Side-chain swaps in an antibody against a response regulator

The target is a response regulator from Actinomycetota: MREGLLRCRCEEGCGFSKDEPTSEYRRRPVVSSGPEPTAVKTVLICEDDSNLRTLVRLALGDGYRFFEAPDGPSGLALAHRTQPDLIVLDLMLPGQSGLEVLAELRRADDLAGTPVIVISAWSHSDETAIEAGADRFVAKPFDPNELRDAAVALLEDDGVLD

We start from this antibody Fv, with each chain numbered sequentially: VH: QVQLQQPGAELVKPGASVKLSCKASGYTFTDFLMHWVKQRPGRGLEWIGRILPVNGNTAYNEKFKSKATLTVDKPSSTAYMALSSLTSADSAVYYCARSVGAATGYFGYWGQGTTLTVSS VL: QAVVTQESALTTSPGETVTLTCRSSTGAITTRHDVNWVQEKPDHLFTGLIGGQNLRVPGVPARFSGSLIGDKAALTITGGQTEDEAIYFCALTGRKSAVFGGGTKLTVL

This is the structural model for those sequences.
Amino acid sequence: MREGLLRCRCEEGCGFSKDEPTSEYRRRPVVSSGPEPTAVKTVLICEDDSNLRTLVRLALGDGYRFFEAPDGPSGLALAHRTQPDLIVLDLMLPGQSGLEVLAELRRADDLAGTPVIVISAWSHSDETAIEAGADRFVAKPFDPNELRDAAVALLEDDGVLD
Amino acid sequence: QVQLQQPGAELVKPGASVKLSCKASGYTFTDFLMHWVKQRPGRGLEWIGRILPVNGNTAYNEKFKSKATLTVDKPSSTAYMALSSLTSADSAVYYCARSVGAATGYFGYWGQGTTLTVSS
Amino acid sequence: QAVVTQESALTTSPGETVTLTCRSSTGAITTRHDVNWVQEKPDHLFTGLIGGQNLRVPGVPARFSGSLIGDKAALTITGGQTEDEAIYFCALTGRKSAVFGGGTKLTVL
């Protein structure tokens, strides 16, 4: 028995707070057979600007479950707790730089294989980010289509399987 | 600087198993995916699968799922591919290849390939 | 699984620009896809050229570039050189999958 549930579950409770790392905005239906409902993929957005986090969510669309963190340390903690399928990471974070966050992600057994899209206003930071283990670089201000397409490229097997 | 060392040749009998090695150097072995690719004359290249060394997570081409098993030995920075129940169809050159980024640019750096001959 | 199609052979001359293409049986190749380009020279010498969204492998000459042209992925060699004579493969890659094209033999005369 596979089925869609009308509602996702929040692991931390459905809290609502600006700049808090525990928010969850999506729900996923439950249960059993027939066509298997696919698990909703999760995206962690690590970015201190709440308006930019909203723009990232809008660009990626409502097919994902989102978690958000406003700084490096809370982003790392939330990444370990939620095990996201994708991380969108700003290099300019308070407390701990995005490059330091990336390095820690790659050293962690549970997160090292997680795709990371780096967003940054610095045009020359793309090679540095890739050498540190990023999978895509998207310059700020970003084209919503570019960000969405990067996420699809990293998360899907479209065009290879099927 | 990135180097992937593979033995040049292996000769095995039909029905046996073989474990092909790929020793990595010049980078942090655990940070990047390692892929395996098969090349037969006239058949082009076939992706076999990949492994993430830090945690052993794998993905396989469905065609090879019952044929190949990917593992790593982190202390020696060596990736392995075991091939079972060998037949003449398994005679090929087998390559390991590292990604450029952690999960993208799949085929950035290549080993020299191991020529596997399955012969009775 | 997709069938990936490339020109079987192309000929160019030193100094000329040549474009190799890569087409998928499943539809247009777009910025939603991940494309890799690989060069094979004699004696099974494989070199990665391009991956991801146009990521050039460190050390690969700038004359190699990846792009999308219409429904296809493309590898362009600007100002080709005699040492560029090789077989070029594209690969479509996904999260847990990859498929290679049949390869294009580039002759530089």

Every structure and binding effect here is predicted by computation; none is measured.

1. Computed for heavy Gly101 to Leu, heavy Thr104 to Phe, light Thr26 to Leu and light Gly94 to Thr: weaker binding than the start. Originally, heavy Thr104 rests against target Asp135, and light Thr26 hydrogen-bonds to the backbone of target Gly159. Greasy replacements may suit these polar partners poorly, but the variant has no reliable pose to inspect.

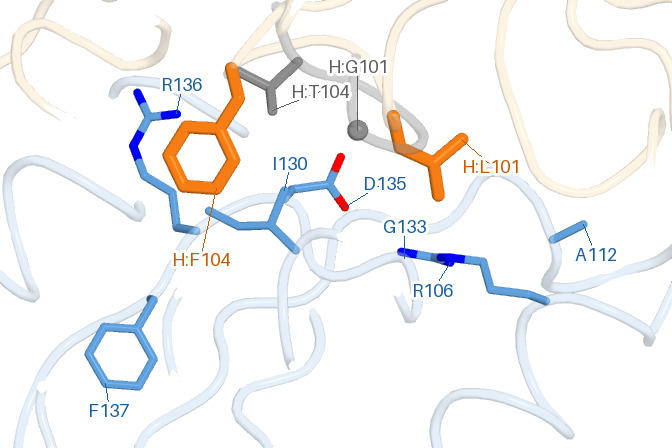
Heavy Thr104 to Phe and Gly101 to Leu near target Asp135 and Arg136, with old side chains gray, new ones orange and target residues blue. Dashes in these pictures mark polar contacts in a single prediction; the description keeps to bonds found in a majority of the models.

2. Flagging light Thr26 to Leu, His33 to Asn, Asp34 to Tyr and Arg95 to Ile: probably far looser than the start. Light Arg95 originally lies against target Pro115 and Leu155, which a shorter, branched isoleucine might not reach. The new placement is uncertain, so we cannot single out one swap.

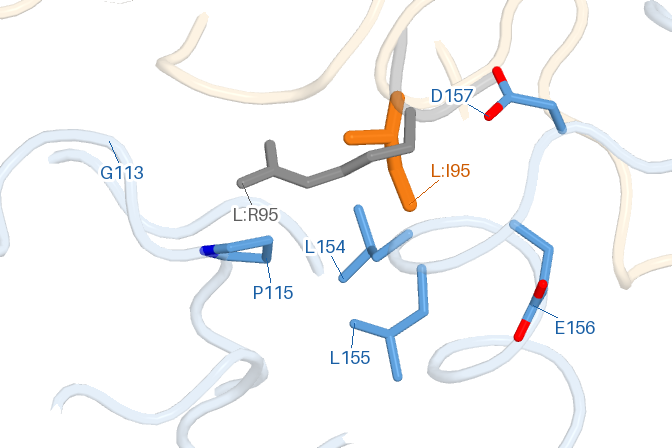
Light Arg95 to Ile, laid onto the earlier pose, near target Pro115 and Leu155.

3. With heavy Gly101 to Ser and light Arg32 to Leu applied, predicted binding is reduced. The leucine still touches target Asp149 but gives up the salt bridge to it and the contact with target Val152. The serine only grazes the target, so it probably offers little compensation.

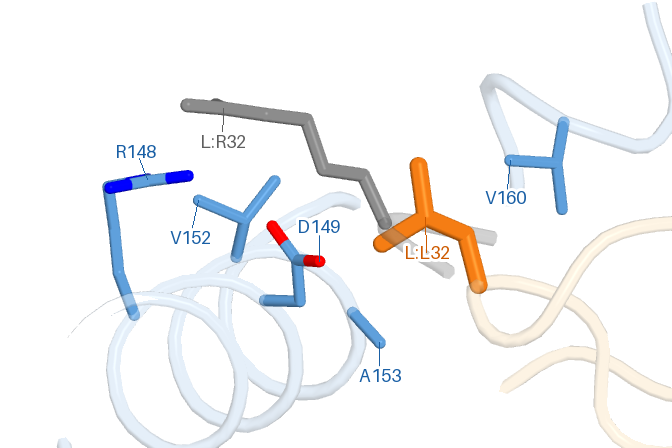
Light Arg32 to Leu beside target Arg148, Asp149 and Val152.

4. Heavy Leu52 to Val, heavy Ala102 to Ile and light Ser97 to Lys on the binder: modelled binding sharply down. In the starting design, heavy Ala102 meets target Arg106, and light Ser97 hydrogen-bonds to target Asp157. Larger side chains could disturb either spot, though no dependable pose emerges to tell us.

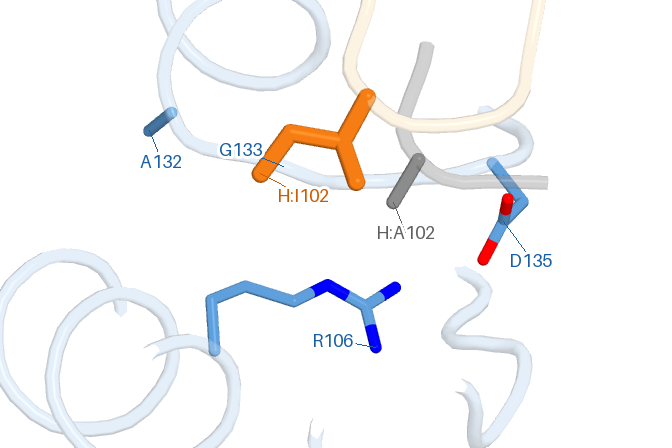
Heavy Ala102 to Ile near target Arg106 and Asp135.

5. The variant with heavy Val54 to Gly, heavy Ala102 to Glu and light Arg32 to Gly is worth a look, because it greatly impairs predicted binding. The glycines remove side chains that touch target Asp109, Asp149 and Val152. Glutamate could in principle pair with target Arg106, but the complex is too uncertain to show that.

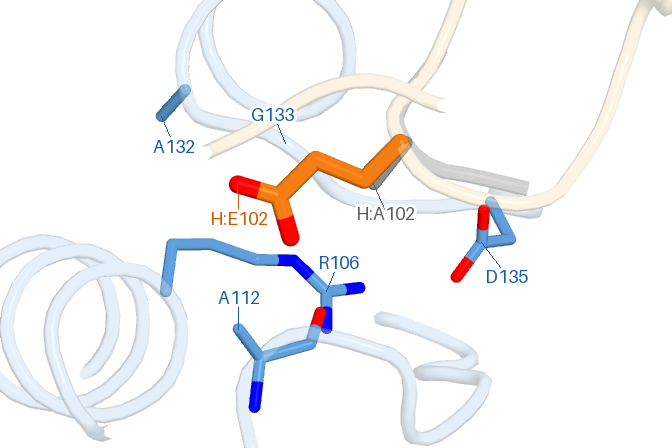
Heavy Ala102 to Glu, laid onto the earlier pose, near target Arg106 and Asp135.

6. Expected effect on affinity of heavy Gly101 to Ser, light Arg32 to Leu and light Ser97 to Arg: beneficial. The pose shifts, and light 97 trades hydrogen bonds with target Asp157 for bonds with Asp158 and a salt bridge to Asp162. Only this arginine separates the design from variant 3, so it earns the credit in this setting, probably because its length and charge suit the target's acidic tail. All three swaps carry forward as the best design so far.

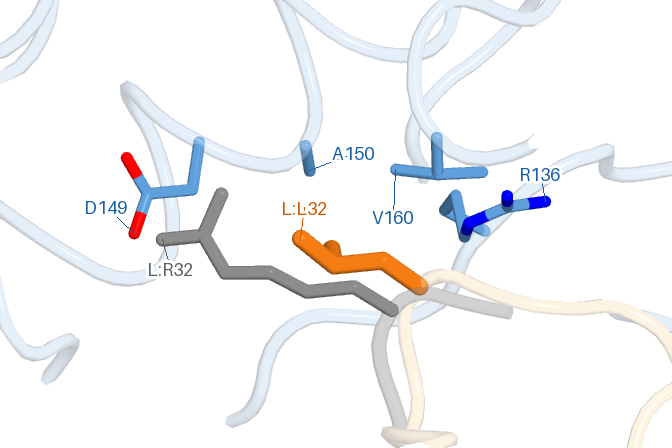
Light Arg32 to Leu near target Asp149 and Val160, with the old binder laid onto the new pose.

7. Computed for heavy Val54 to Lys with light Thr31 to Asp, Lys96 to Arg and Arg97 to Val: much weaker binding than the best design so far. Valine cannot keep the salt bridge from light 97 to target Asp162. That is a plausible cost, though we have four swaps and no trustworthy pose.

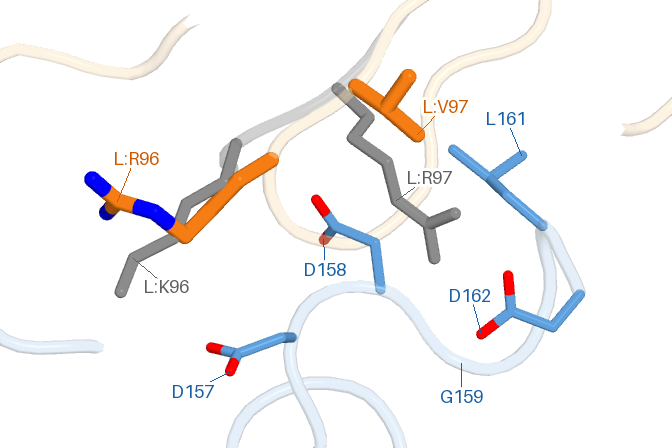
Light Arg97 to Val and Lys96 to Arg, laid onto the earlier pose, near target Asp158 and Asp162.

8. Flagging light Thr26 to Arg, Gly52 to Asp, Leu55 to Gly and Gly94 to Met: predicted to be far looser. Beforehand, light Thr26 hydrogen-bonds to the backbone of target Val160, and light Gly94 skims target Asp158 and Leu161. Extra bulk might crowd the tail, but the variant cannot be placed with confidence.

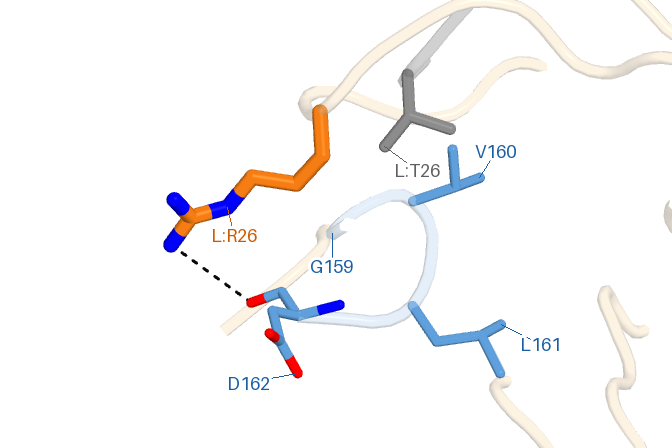
Light Thr26 to Arg beside target Val160 and Asp162.

9. With heavy Asn55 to Glu and light Leu32 to Tyr, His33 to Phe and Leu55 to His applied, modelled binding is greatly reduced. The tyrosine and new histidine gain hydrogen bonds to target Asp158 and Asp126, respectively. However, heavy 55 loses its hold on target Asp109, perhaps through charge repulsion, and light Arg95 leaves target Pro115. New contacts need not add up to a gain.

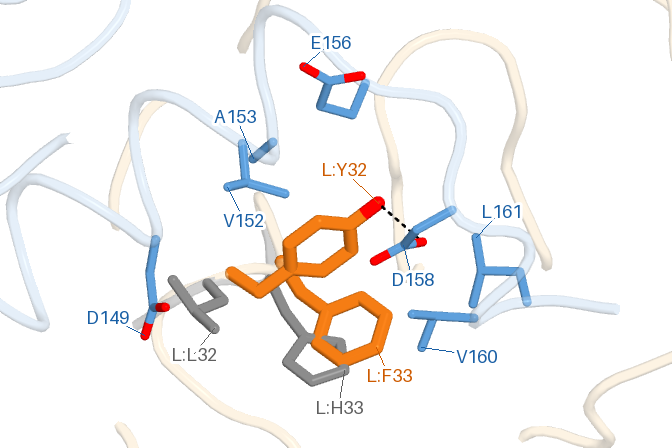
Light Leu32 to Tyr and His33 to Phe near target Asp158 and Val160, with the old binder laid onto the new pose.

10. Light Leu32 to Arg, His33 to Tyr and Arg97 to Ser on the binder: predicted binding down against the best design so far. Serine still touches target Leu161 but lacks the arginine's salt bridge to target Asp162 and hydrogen bonds to Asp158. This fits a useful role for light Arg97, although the other swaps may contribute.

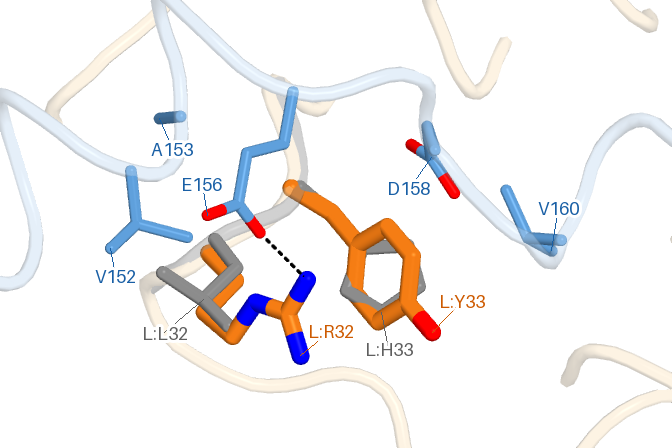
Light Leu32 to Arg and His33 to Tyr near target Val152 and Val160, with the old binder laid onto the new pose.

11. Combining heavy Asn55 to Lys, heavy Ala103 to Arg, light Leu55 to Ile and light Gly94 to Arg deserves a look, because it severely impairs computed binding. It replaces the asparagine that bonds to the backbone of target Asp109 and adds long, positive side chains. The geometry is unresolved, but positive charge alone seems insufficient for this acidic surface.

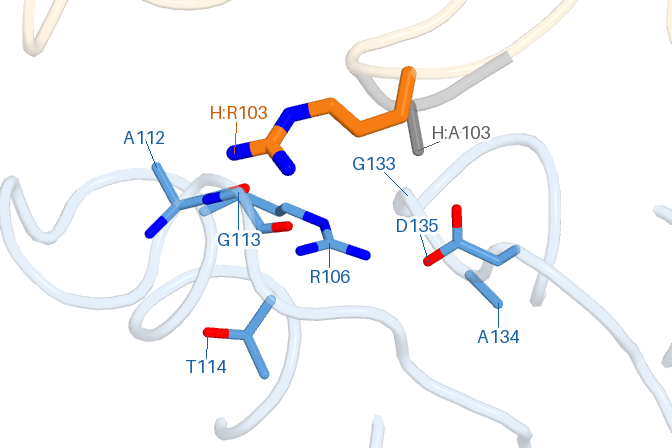
Heavy Ala103 to Arg, laid onto the earlier pose, near target Arg106 and Asp135.

12. Expected effect on affinity of heavy Val100 to Ile and light Leu55 to Pro: strongly detrimental. Neither position steadily touches the target before or after, so the contacts do not explain this result.

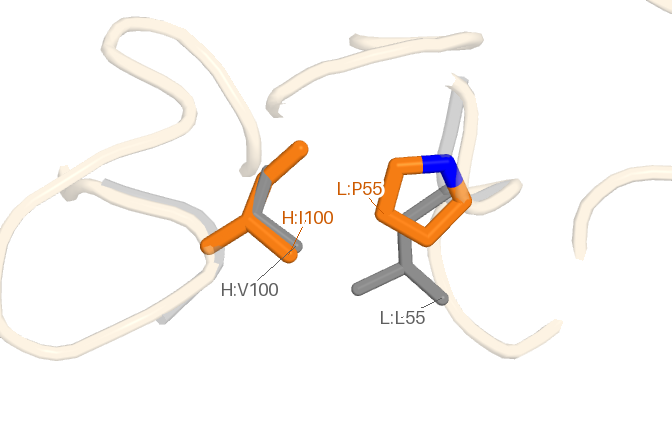
Light Leu55 to Pro and heavy Val100 to Ile, with the old binder laid onto the new pose and no target residue close enough to draw.

13. Computed for heavy Ser101 to Tyr, heavy Ala103 to Gln, light Leu55 to Pro and light Arg95 to His: tighter binding. In a shifted pose, the tyrosine lies against target Ile130 and Glu131. The glutamine reaches target Arg106 and Asp135 and hydrogen-bonds to the backbone of Ala112. Both replace small residues that only brush the surface, so filling that space plausibly helps. Light 95 moves from target Gly113 and Pro115 to bond with the backbone of Ala153 and Glu156. No swap is isolated, and all four carry forward.

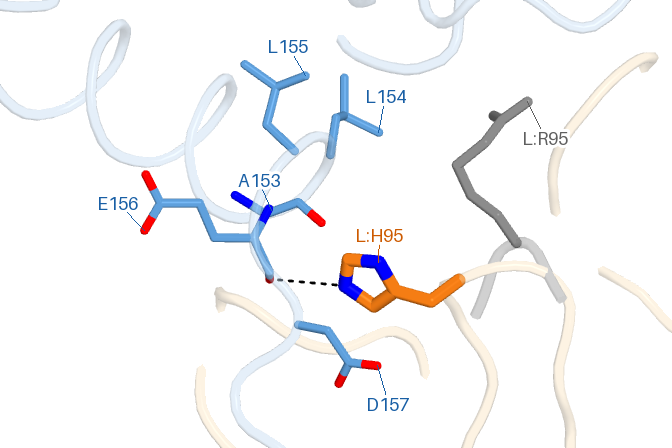
Light Arg95 to His near target Ala153 and Glu156, with the old binder laid onto the new pose.

14. Flagging light Ala28 to Leu, Leu32 to Lys, Gln53 to Glu and Thr93 to Ser: predicted to be much looser than the best design so far. The glutamate gains a salt bridge to target Arg136. Meanwhile, light 32 loses target Val152 and Ala153 and forms no salt bridge with Asp149. The lost hydrophobic contact may be part of the cost.

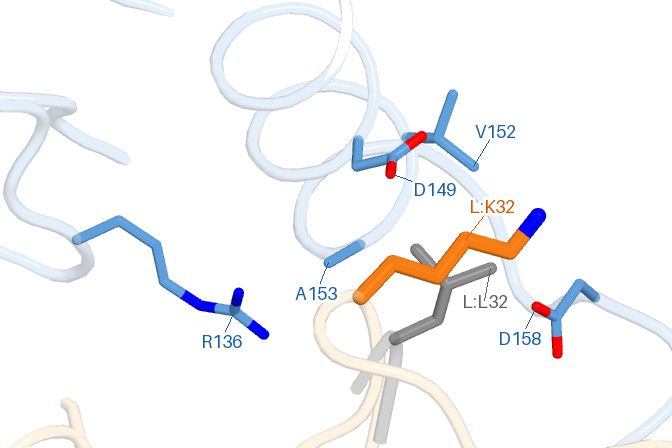
Light Leu32 to Lys beside target Asp149, Val152 and Ala153.

15. With heavy Leu52 to Tyr, Tyr101 to Trp and Gln103 to His applied alongside light Asp34 to Ser, binding is expected to fall steeply. Tryptophan keeps the contacts with target Ile130 and Glu131, and histidine hydrogen-bonds to target Arg106 and Asp135. But light 34 loses its salt bridge to target Arg136, and the light chain's first residues release target Asp162. Those losses may outweigh the gains.

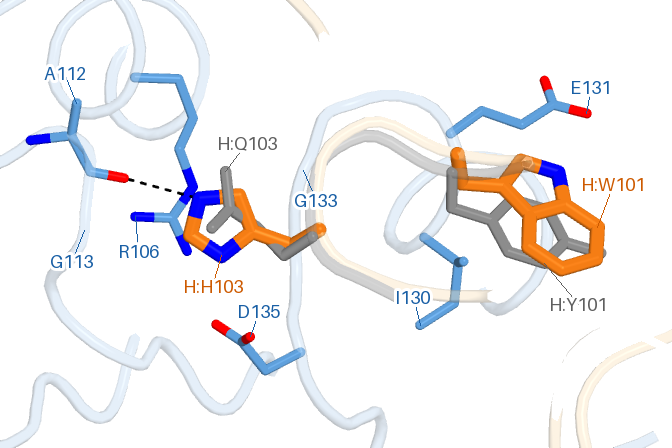
Heavy Gln103 to His and Tyr101 to Trp near target Arg106, Ile130 and Asp135.

16. Light Gly94 to Arg and Arg97 to Ala on the binder: modelled binding down. The new arginine forms a salt bridge with target Asp158, while alanine gives up those with target Asp157 and Asp162 and scarcely reaches Leu161. Net charge is unchanged, which suggests that the arginine's position matters.

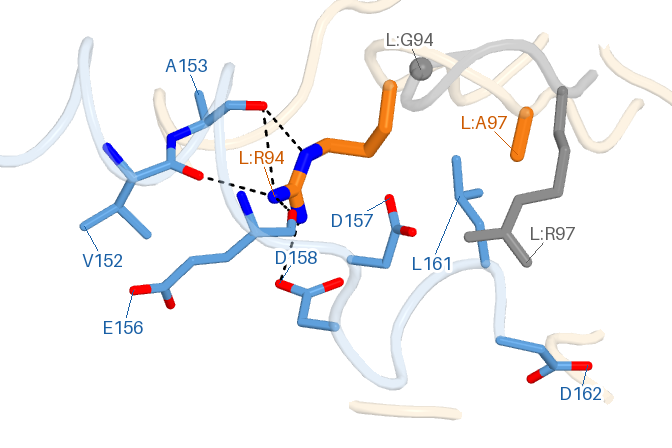
Light Gly94 to Arg and Arg97 to Ala near target Asp157, Asp158 and Asp162.

17. Pairing heavy Leu52 to Ile with light His95 to Arg is worth a look, because it improves predicted binding. Light 95 gives up bonds to the backbone of target Ala153 and Glu156. The restored arginine instead bonds to the backbone of target Gly113, lies along Pro115 and Leu154, and forms a salt bridge with Asp135. The isoleucine makes only glancing contact, so arginine is the likelier contributor, though it is not tested alone. Both swaps are kept.

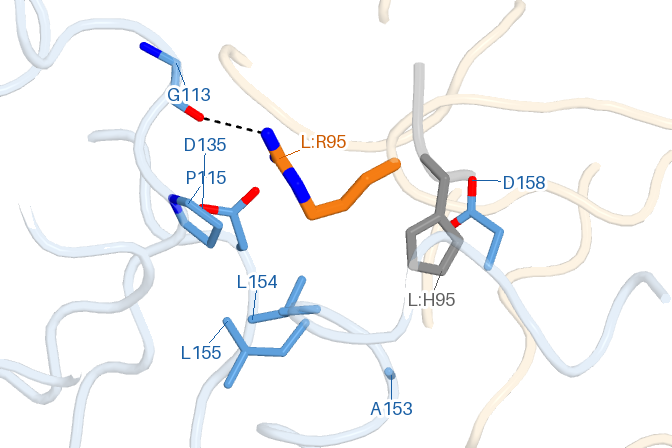
Light His95 to Arg near target Gly113, Pro115, Asp135 and Leu154.

Variant 17 is the best design overall, predicted to bind far better than the start: VH: QVQLQQPGAELVKPGASVKLSCKASGYTFTDFLMHWVKQRPGRGLEWIGRIIPVNGNTAYNEKFKSKATLTVDKPSSTAYMALSSLTSADSAVYYCARSVYAQTGYFGYWGQGTTLTVSS VL: QAVVTQESALTTSPGETVTLTCRSSTGAITTLHDVNWVQEKPDHLFTGLIGGQNPRVPGVPARFSGSLIGDKAALTITGGQTEDEAIYFCALTGRKRAVFGGGTKLTVL

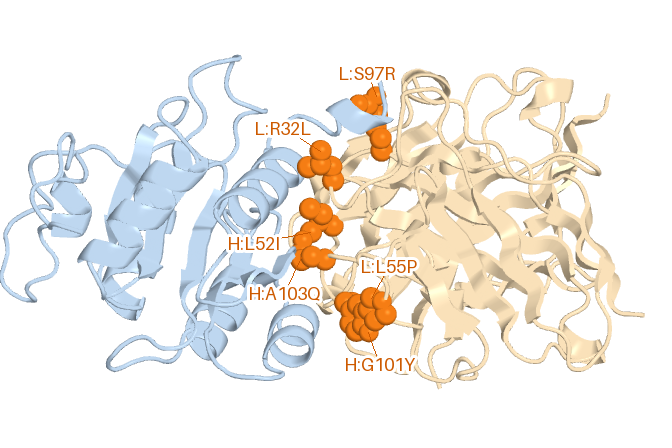
The whole final complex, with the target pale blue, the binder pale orange and side chains that differ from the start as orange spheres.

So what does this target want? The predictions most clearly favor arginine at light 97, reaching the target's acidic tail around Asp158 and Asp162. From grouped swaps, they also favor arginine at light 95 toward target Asp135, an aromatic tyrosine at heavy 101 against target Ile130, and a polar glutamine at heavy 103 near target Arg106 and Ala112.

Around these, the favored design keeps light Asp34 paired with target Arg136, and the small, neutral hydrogen-bonding side chains of heavy Asn55 and light Thr26 against the target backbone. Leucine at light 32 covers target Val152 and Val160, although it appears in improved designs only alongside light Arg97.

The predictions disfavor variants that shorten light 97, put a charge at heavy 55, enlarge light Gly94, or replace light Thr26 or Asp34. Each of these changes comes with other swaps, so treat them as cautions rather than rules.